# Nanobody substitutions against UPF0102 protein GX276_04495

The target is UPF0102 protein GX276_04495 from Clostridiaceae bacterium: MRTLTCKQNIIKGQVAEQAAVDYLVGLGYQILARNYRVHRLGELDLIAELEGKLTVVEVKARHRADLYGGLESSITPAKLRRIRRTTSFYLQENRLMHKDVYILAIFVKIDQWGKSTELSVVPIEWR

The starting nanobody, numbered sequentially rather than by an antibody scheme: QVQLVESGGGLVQPGGSLRLSCAASGFTSGYYSMGWYRQAPGKQRELVARFFRGGSTNYADSVKGRFTISGDNAKNTVYLQMNSLKPEDTAVYYCNALELLTPTGLPAALYWGQGTQVTVSS

The two are predicted to dock like this:
């Protein structure tokens, strides 16, 4: 049972990530990185670019969360600190310190068949 | 409510051509883009080409120079002209649409067609 639950969570995460990629590509973004990991610092789900603006994306699968609204608080301050630190490392490593940087949270609704149906996109203040 | 109807798939020899069409209906907003993805057996679905309402396009590296996407915004239809086809292009081709349900882009919806088979075989 635990093995099946683990596989279900992995599959839902993969479906949500792909839907977020499809959304960004559907808006014209170029995907720069997926699952960018920095040892002992953190992980970024997606890094994308459109018109010279770099966007870091956190992706979450939704089951029964609110459709929209109140989603801003679903990412903890600790998670935001890790995202910011990991992003800064990416910028330094790739000589992108001059770029405007944005953070998006993308919440992907997954239906009972395991298919993505709707996305909610929440800009996160870069502080 | 949004429907995507694909047509134009089939069997062709290497070096041949096919033209895919995808007609959409049921959009409630004017803020959408359409494109083509493909999935070969045992592989992940991948972007082939995307057409934006402003006329710009985006292509996968593997099809650049061989495939051309175009659109008729008045008919909510996109076309994929596939030239110089290779056996590696064999896949199910899916039409996809991204609709922004408000002008701000929140929320958004993704739609998929049923797929049309393209087989390139000598």
């Amino acid at each position: 049972m635990r093995t099946l639950t683990c596989k279900q969570n992995i599959i839902k995460g993969q479906v949500a990530e792909q839907a977020a990629v499809d959304y960004l590509v559907g808006l014209g973004y170029q995907i720069l990185a997926r699952n960018y990991r920095v040892h002992r610092l953190g992980e970024l789900d997606l890094i994308a670019e459109l018109e010279g603006k770099l966007t870091v994306v956190e992706v979450k699968a939704r089951h029964r969360a609110d459709l929209y609204g109140g989603l801003e608080s679903s990412i903890t301050p600790a998670k935001l600190r890790r995202i910011r630190r990991t992003t800064s490392f990416y910028l330094q490593e790739n000589r992108l310190m001059h770029k405007d940087v944005y953070i998006l949270a993308i919440f992907v609704k997954i239906d009972q068949w395991g298919k993505s149906t709707e996305l909610s996109v929440v800009p996160i203040e870069w502080r | 409510q949004v429907q995507l109807v694909e047509s134009g798939g089939g069997l062709v020899q290497p070096g041949g051509s096919l033209r895919l069409s995808c007609a959409a209906s049921g959009f409630t907003s004017g803020y959408y883009s359409m494109g083509w993805y493909r999935q070969a057996p045992g592989k992940q679905r991948e972007l082939v080409a995307r057409f934006f309402r402003g006329g710009s396009t985006n292509y996968a590296d593997s099809v650049k120079g061989r495939f051309t996407i175009s659109g008729d915004n008045a008919k909510n239809t996109v076309y994929l002209q596939m030239n110089s086809l290779k056996p590696e292009d064999t896949a199910v081709y899916y039409c996809n649409a991204l609709e922004l349900l408000t002008p701000t882009g929140l929320p958004a919806a993704l739609y998929w067609g049923q797929g049309t088979q393209v087989t390139v075989s000598s």

Nothing here is measured in a lab: every structure and outcome comes from a prediction model's assessment of the interface.

## 1. T102G

This CDR3 mutant ranks worse than the template, meaning the best design so far, here the starting nanobody. The model cannot place either reliably on the target, so there are no contacts to compare. Replacing threonine with glycine generally loosens a loop, which might be the cost. The template keeps Thr102.

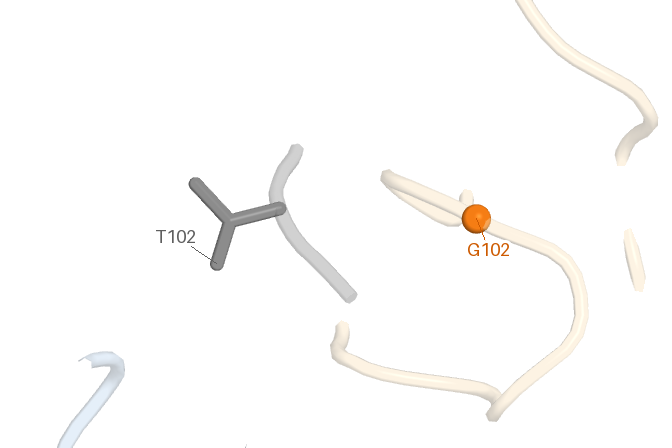
T102G with the old binder laid onto the new pose and no target residue near enough to draw; close-ups show the old side chain in gray, the new one in orange and target residues in blue. These views use one predicted model apiece and draw its polar contacts as dashes; the description keeps to bonds found in a majority of the models.

## 2. R50L

Leucine in place of Arg50 in CDR2 underperforms in silico. A long, positively charged side chain gives way to a shorter hydrophobic one. With the docking uncertain for both, the drop cannot be traced to a particular interaction, and Arg50 stays.

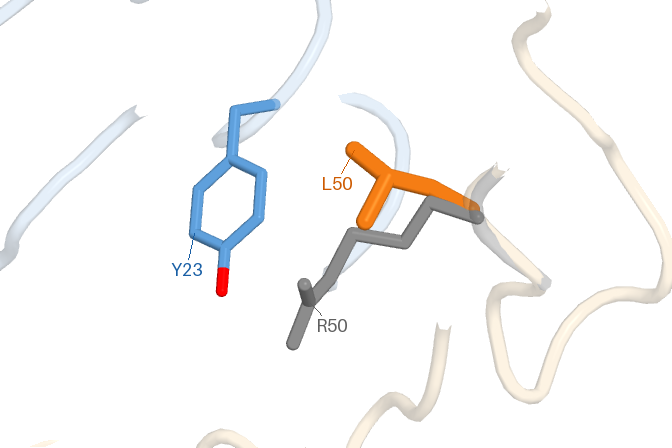
R50L with target Tyr23, the old binder overlaid on the new pose.

## 3. S33R

This CDR1 substitution is expected to hurt. Arginine needs far more room than serine and adds a charge, but neither version settles into a dependable binding mode that would show which matters. The template retains serine.

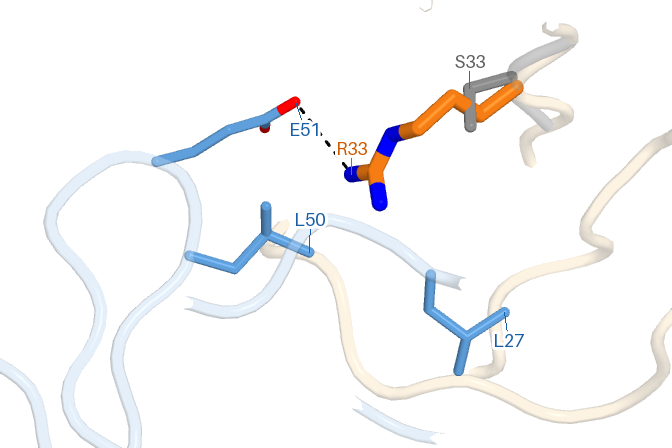
S33R with target Leu27, Leu50 and Glu51, the old binder overlaid on the new pose.

## 4. G30D

With aspartate at position 30 of CDR1, the nanobody is less likely to bind, by the model. The substitution adds negative charge and restricts the backbone. The placement remains unresolved, leaving the result unexplained, and the mutant is dropped.

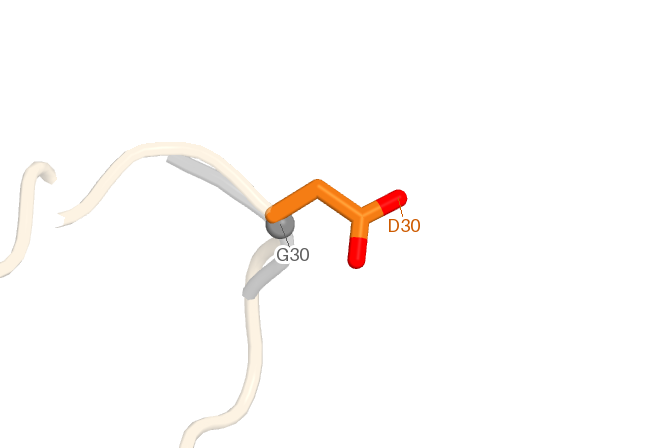
G30D, with no target residue close enough to be drawn.

## 5. L110I

The L110I mutant in CDR3 ranks worse. Isoleucine matches leucine in size and hydrophobicity but branches closer to the backbone. That suggests shape matters here, although there is no trustworthy pose on either side to check it against. Leu110 remains.

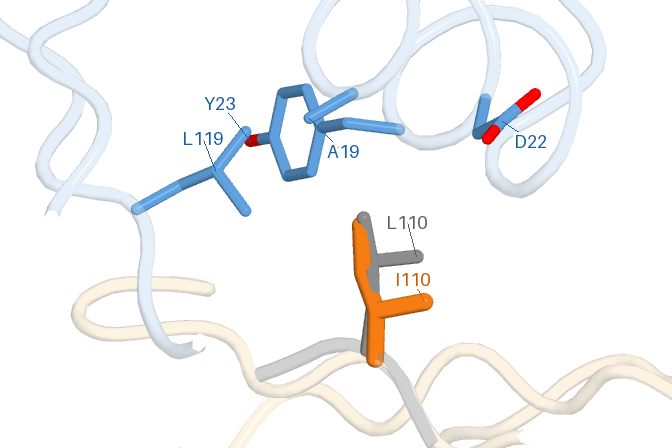
L110I alongside target Ala19, Asp22, Tyr23 and Leu119.

## 6. A108F

Phenylalanine at CDR3 position 108 is predicted to weaken binding. An aromatic ring needs much more space than alanine's methyl group, so crowding is possible, but both complexes are too uncertain to show it. The template keeps alanine.

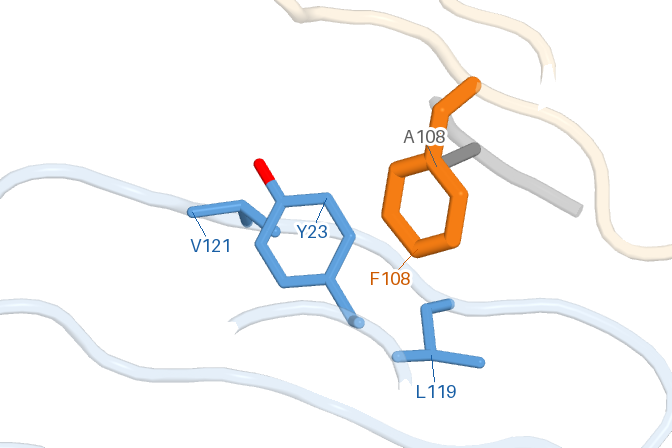
A108F alongside target Tyr23, Leu119 and Val121.

## 7. F52L

Exchanging Phe52 of CDR2 for leucine underperforms in silico. The position stays hydrophobic while losing its broad, flat ring. No reliable contacts are available to explain the difference, and the substitution is discarded.

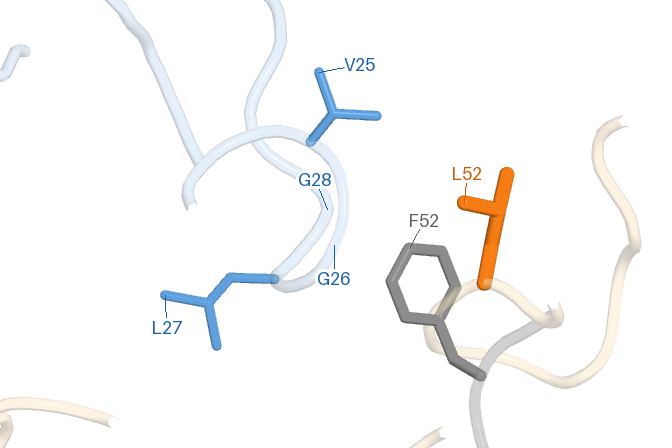
F52L with target Val25, Gly26, Leu27 and Gly28.

## 8. L98Y

The model ranks L98Y, near the start of CDR3, below the template. Tyrosine is larger and more rigid than leucine and ends in a polar hydroxyl. Neither design docks convincingly, so the cause is open, and the starting nanobody is still the template.

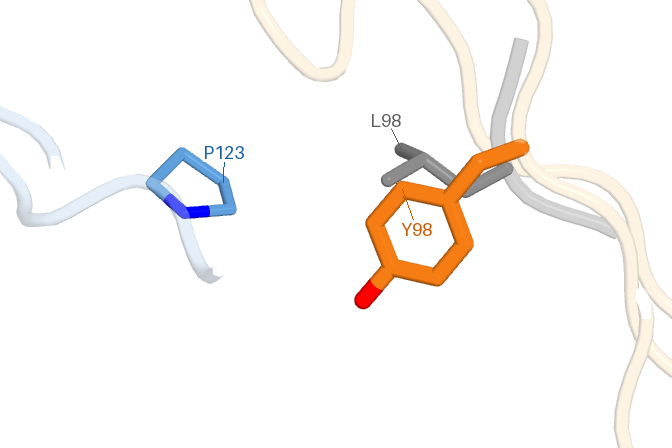
L98Y with target Pro123, the old binder overlaid on the new pose.

## 9. A109Q

This CDR3 mutant outperforms the template in silico. Where the alanine version has no dependable placement, the model now docks the nanobody with confidence, and Gln109 rests against target Glu118.

Glutamine is long, polar and uncharged, which plausibly suits the exposed face of a strand: it can lie along a glutamate without repelling it. Its neighbors in the binder also have defined contacts now. Ala108 makes a main-chain hydrogen bond with target Leu119, and Leu106 makes one with target Val121, the pattern of a loop pairing with a strand edge. A109Q is carried forward.

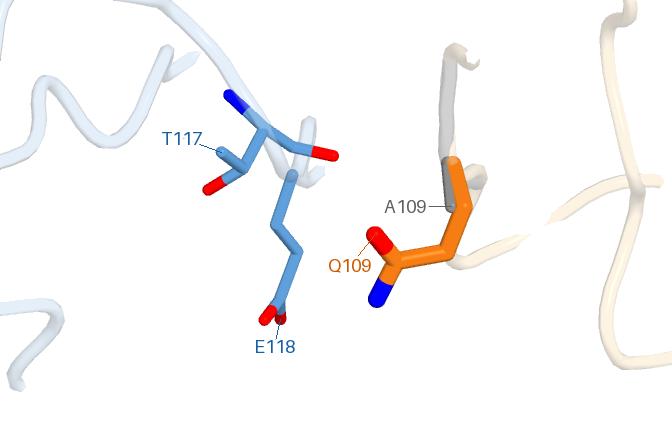
A109Q beside target Thr117 and Glu118.

## 10. L110E

L110E is predicted to bind much more weakly. In the template, Leu110 nestles against target Ala19 and Asp22 on a helix and Leu119 on the neighboring strand. With glutamate there, the model no longer finds a reliable pose.

The likely problem is twofold: a charged group replaces a hydrophobic one beside Ala19 and Leu119, and that charge would sit close to the like charge of Asp22. The template keeps Leu110.

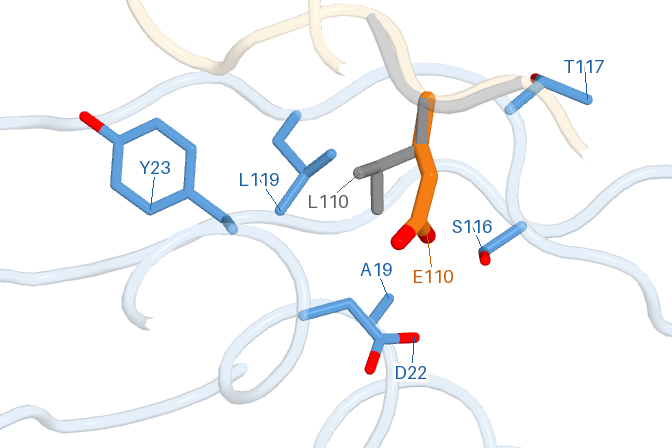
L110E laid onto the earlier pose, with target Ala19, Asp22, Tyr23, Ser116, Thr117 and Leu119.

## 11. A108V

Valine at position 108 ranks far worse. The template's Ala108 lies against target Tyr23 while its backbone hydrogen-bonds to that of target Leu119. Adding just two methyl groups leaves the docking uncertain.

Valine normally does well in strands, so lack of room is the more plausible explanation. The backbone pairing probably holds this side chain close to the tyrosine, which would also fit the earlier result with phenylalanine. Ala108 stays.

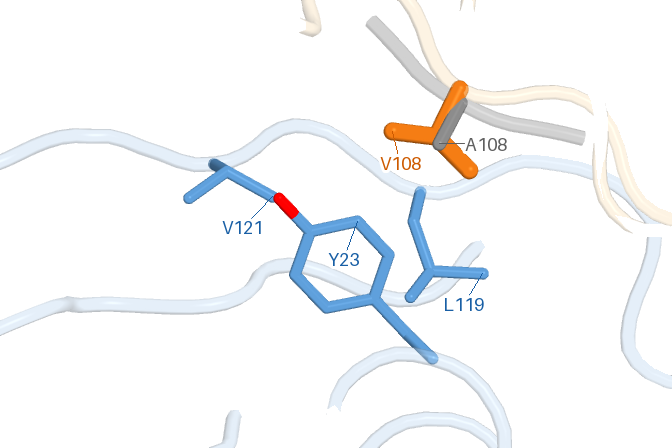
A108V with target Tyr23, Leu119 and Val121.

## 12. L110F

The L110F mutant is less likely to bind, by the model, though the drop is smaller than with glutamate. Leucine's fit against target Ala19, Asp22 and Leu119 again gives way to an unresolved pose.

Phenylalanine and isoleucine are both hydrophobic, yet each ranks below leucine in its own comparison. The space between helix and strand therefore seems to select for shape as well as hydrophobicity. Leucine is retained.

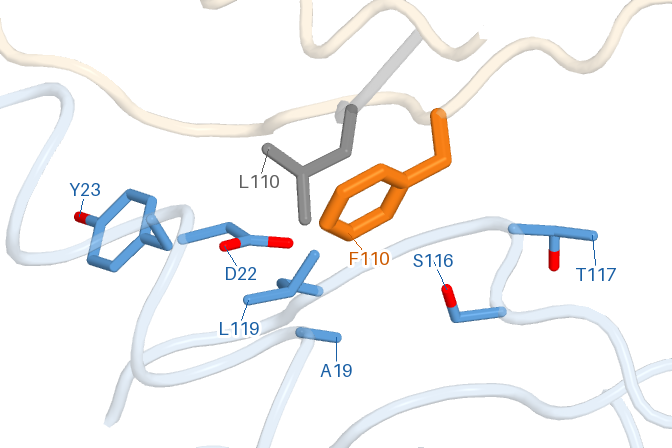
L110F with target Ala19, Asp22, Tyr23, Ser116, Thr117 and Leu119.

## 13. P107S

This CDR3 substitution outperforms the template in silico by a wide margin. Its own contacts do not explain why, since proline and serine both only graze target Leu119.

The nanobody as a whole shifts, however. Binder Tyr37 now leans on target Gln18 and hydrogen-bonds to Asp22, and binder Gln44 meets target Ile11. In exchange, binder Ser33 loses its hydrogen bond to the backbone of target Gly26, Leu47 leaves target Val25, and Arg50 leaves Gly26.

One reasonable inference concerns the backbone. Position 107 lies between two residues that pair with the target strand, and proline, with its locked ring and missing amide hydrogen, fits poorly in regular strand structure. Serine may let this stretch lie more comfortably. P107S joins A109Q in the template.

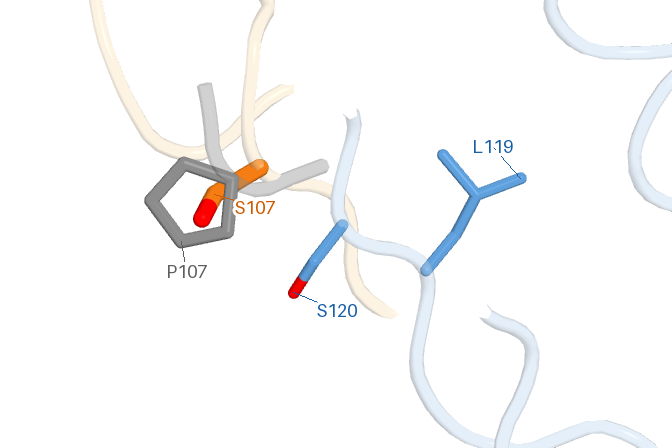
P107S next to target Leu119 and Ser120.

## 14. L106Q

Glutamine at CDR3 position 106 is expected to hurt considerably. Leu106 engages target Val121 in two ways, through a main-chain hydrogen bond and through side-chain packing. Gln106 preserves the hydrogen bond but loses the packing.

This suggests that strand pairing alone is not enough, and that the valine needs a nonpolar partner over it. Glutamine's predicted benefit at position 109, beside a glutamate, does not transfer to this hydrophobic spot. The template keeps Leu106.

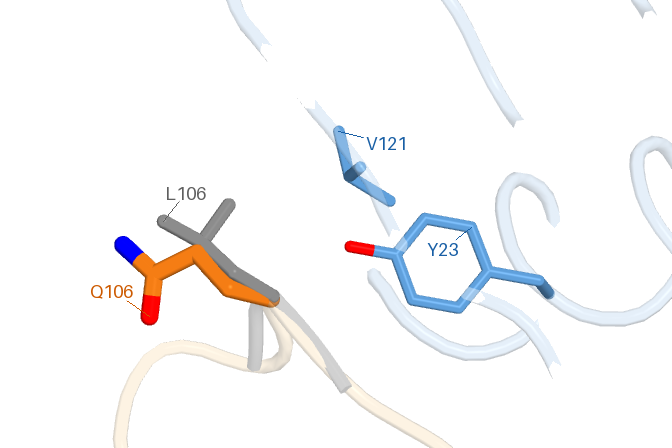
L106Q with target Tyr23 and Val121.

## 15. N58K

N58K in CDR2 is predicted to bind more tightly. Asn58 has no consistent contact with the target, whereas Lys58 hydrogen-bonds to the backbone of target Gly28, in the loop just past the helix. Helix ends of this kind tend to expose carbonyl oxygens, which suit a long, positively charged donor.

The pose also moves. Binder Ser33 regains its hydrogen bond to the target Gly26 backbone, Leu47 returns to target Val25, and framework Arg45 forms a salt bridge with target Asp22. The contacts of binder Tyr37 with Gln18 and Asp22, and of Gln44 with Ile11, disappear. The gain may thus reflect the whole rearrangement as much as the lysine's own bond. N58K is kept.

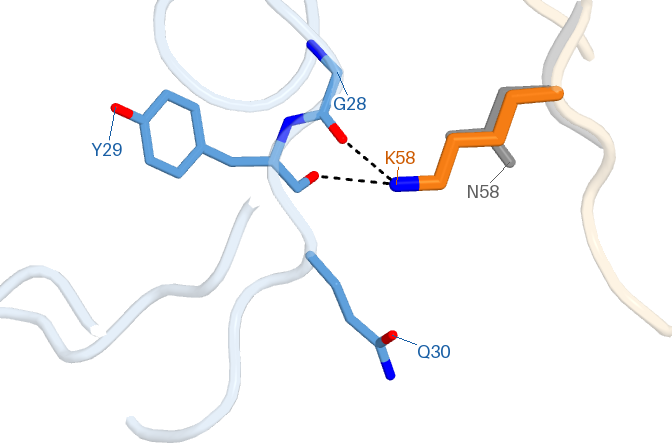
N58K with target Gly28, Tyr29 and Gln30, the old binder overlaid on the new pose.

## What the predictions favor against this target

The best design is A109Q+P107S+N58K, which ranks far better than the start and has a confidently predicted interface: QVQLVESGGGLVQPGGSLRLSCAASGFTSGYYSMGWYRQAPGKQRELVARFFRGGSTKYADSVKGRFTISGDNAKNTVYLQMNSLKPEDTAVYYCNALELLTPTGLSAQLYWGQGTQVTVSS

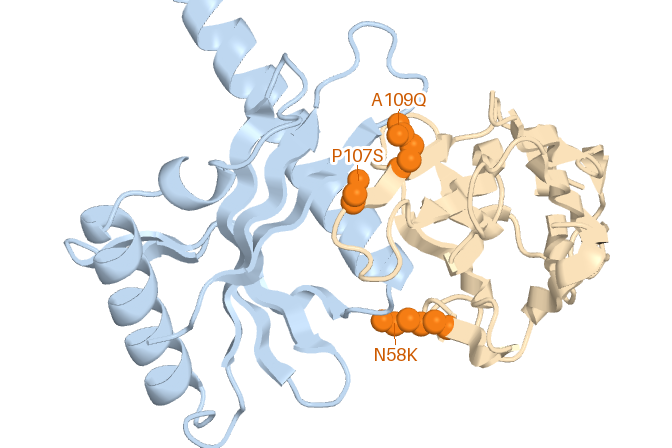
The whole final complex, with the target in pale blue, the binder in pale orange and the side chains that differ from the start as orange spheres.

The predictions favor a CDR3 that runs along the target strand, with binder Leu106, Ala108 and Leu110 pairing through their backbones with target Val121, Leu119 and Thr117. Their side chains matter too. Position 106 favors a hydrophobic residue against target Val121 and Pro123, position 108 a very small one against Tyr23, and position 110 leucine among Ala19, Asp22, Tyr23 and Leu119. The positions between them do better with uncharged polar residues: serine at 107, and glutamine at 109, which in the final model hydrogen-bonds to target Ser116 and lies along Thr117 and Glu118.

The second patch is the target helix and the turn after it. Binder Tyr32, Phe52, Leu98 and Leu100 cover target Leu27, while Leu47 meets Val25 and Arg50 meets Gly26. Binder Ser33 and Lys58 hydrogen-bond to the backbone of target Gly26 and Gly28, and Arg45 pairs with Asp22. Apart from Lys58, these preferences are less firmly established, because the residues are either untested or changed only in designs without a reliable pose.

By the model, the things to avoid are proline at 107, a polar side chain like glutamine at 106, added bulk at 108, and negative charge or a differently shaped hydrophobe at 110.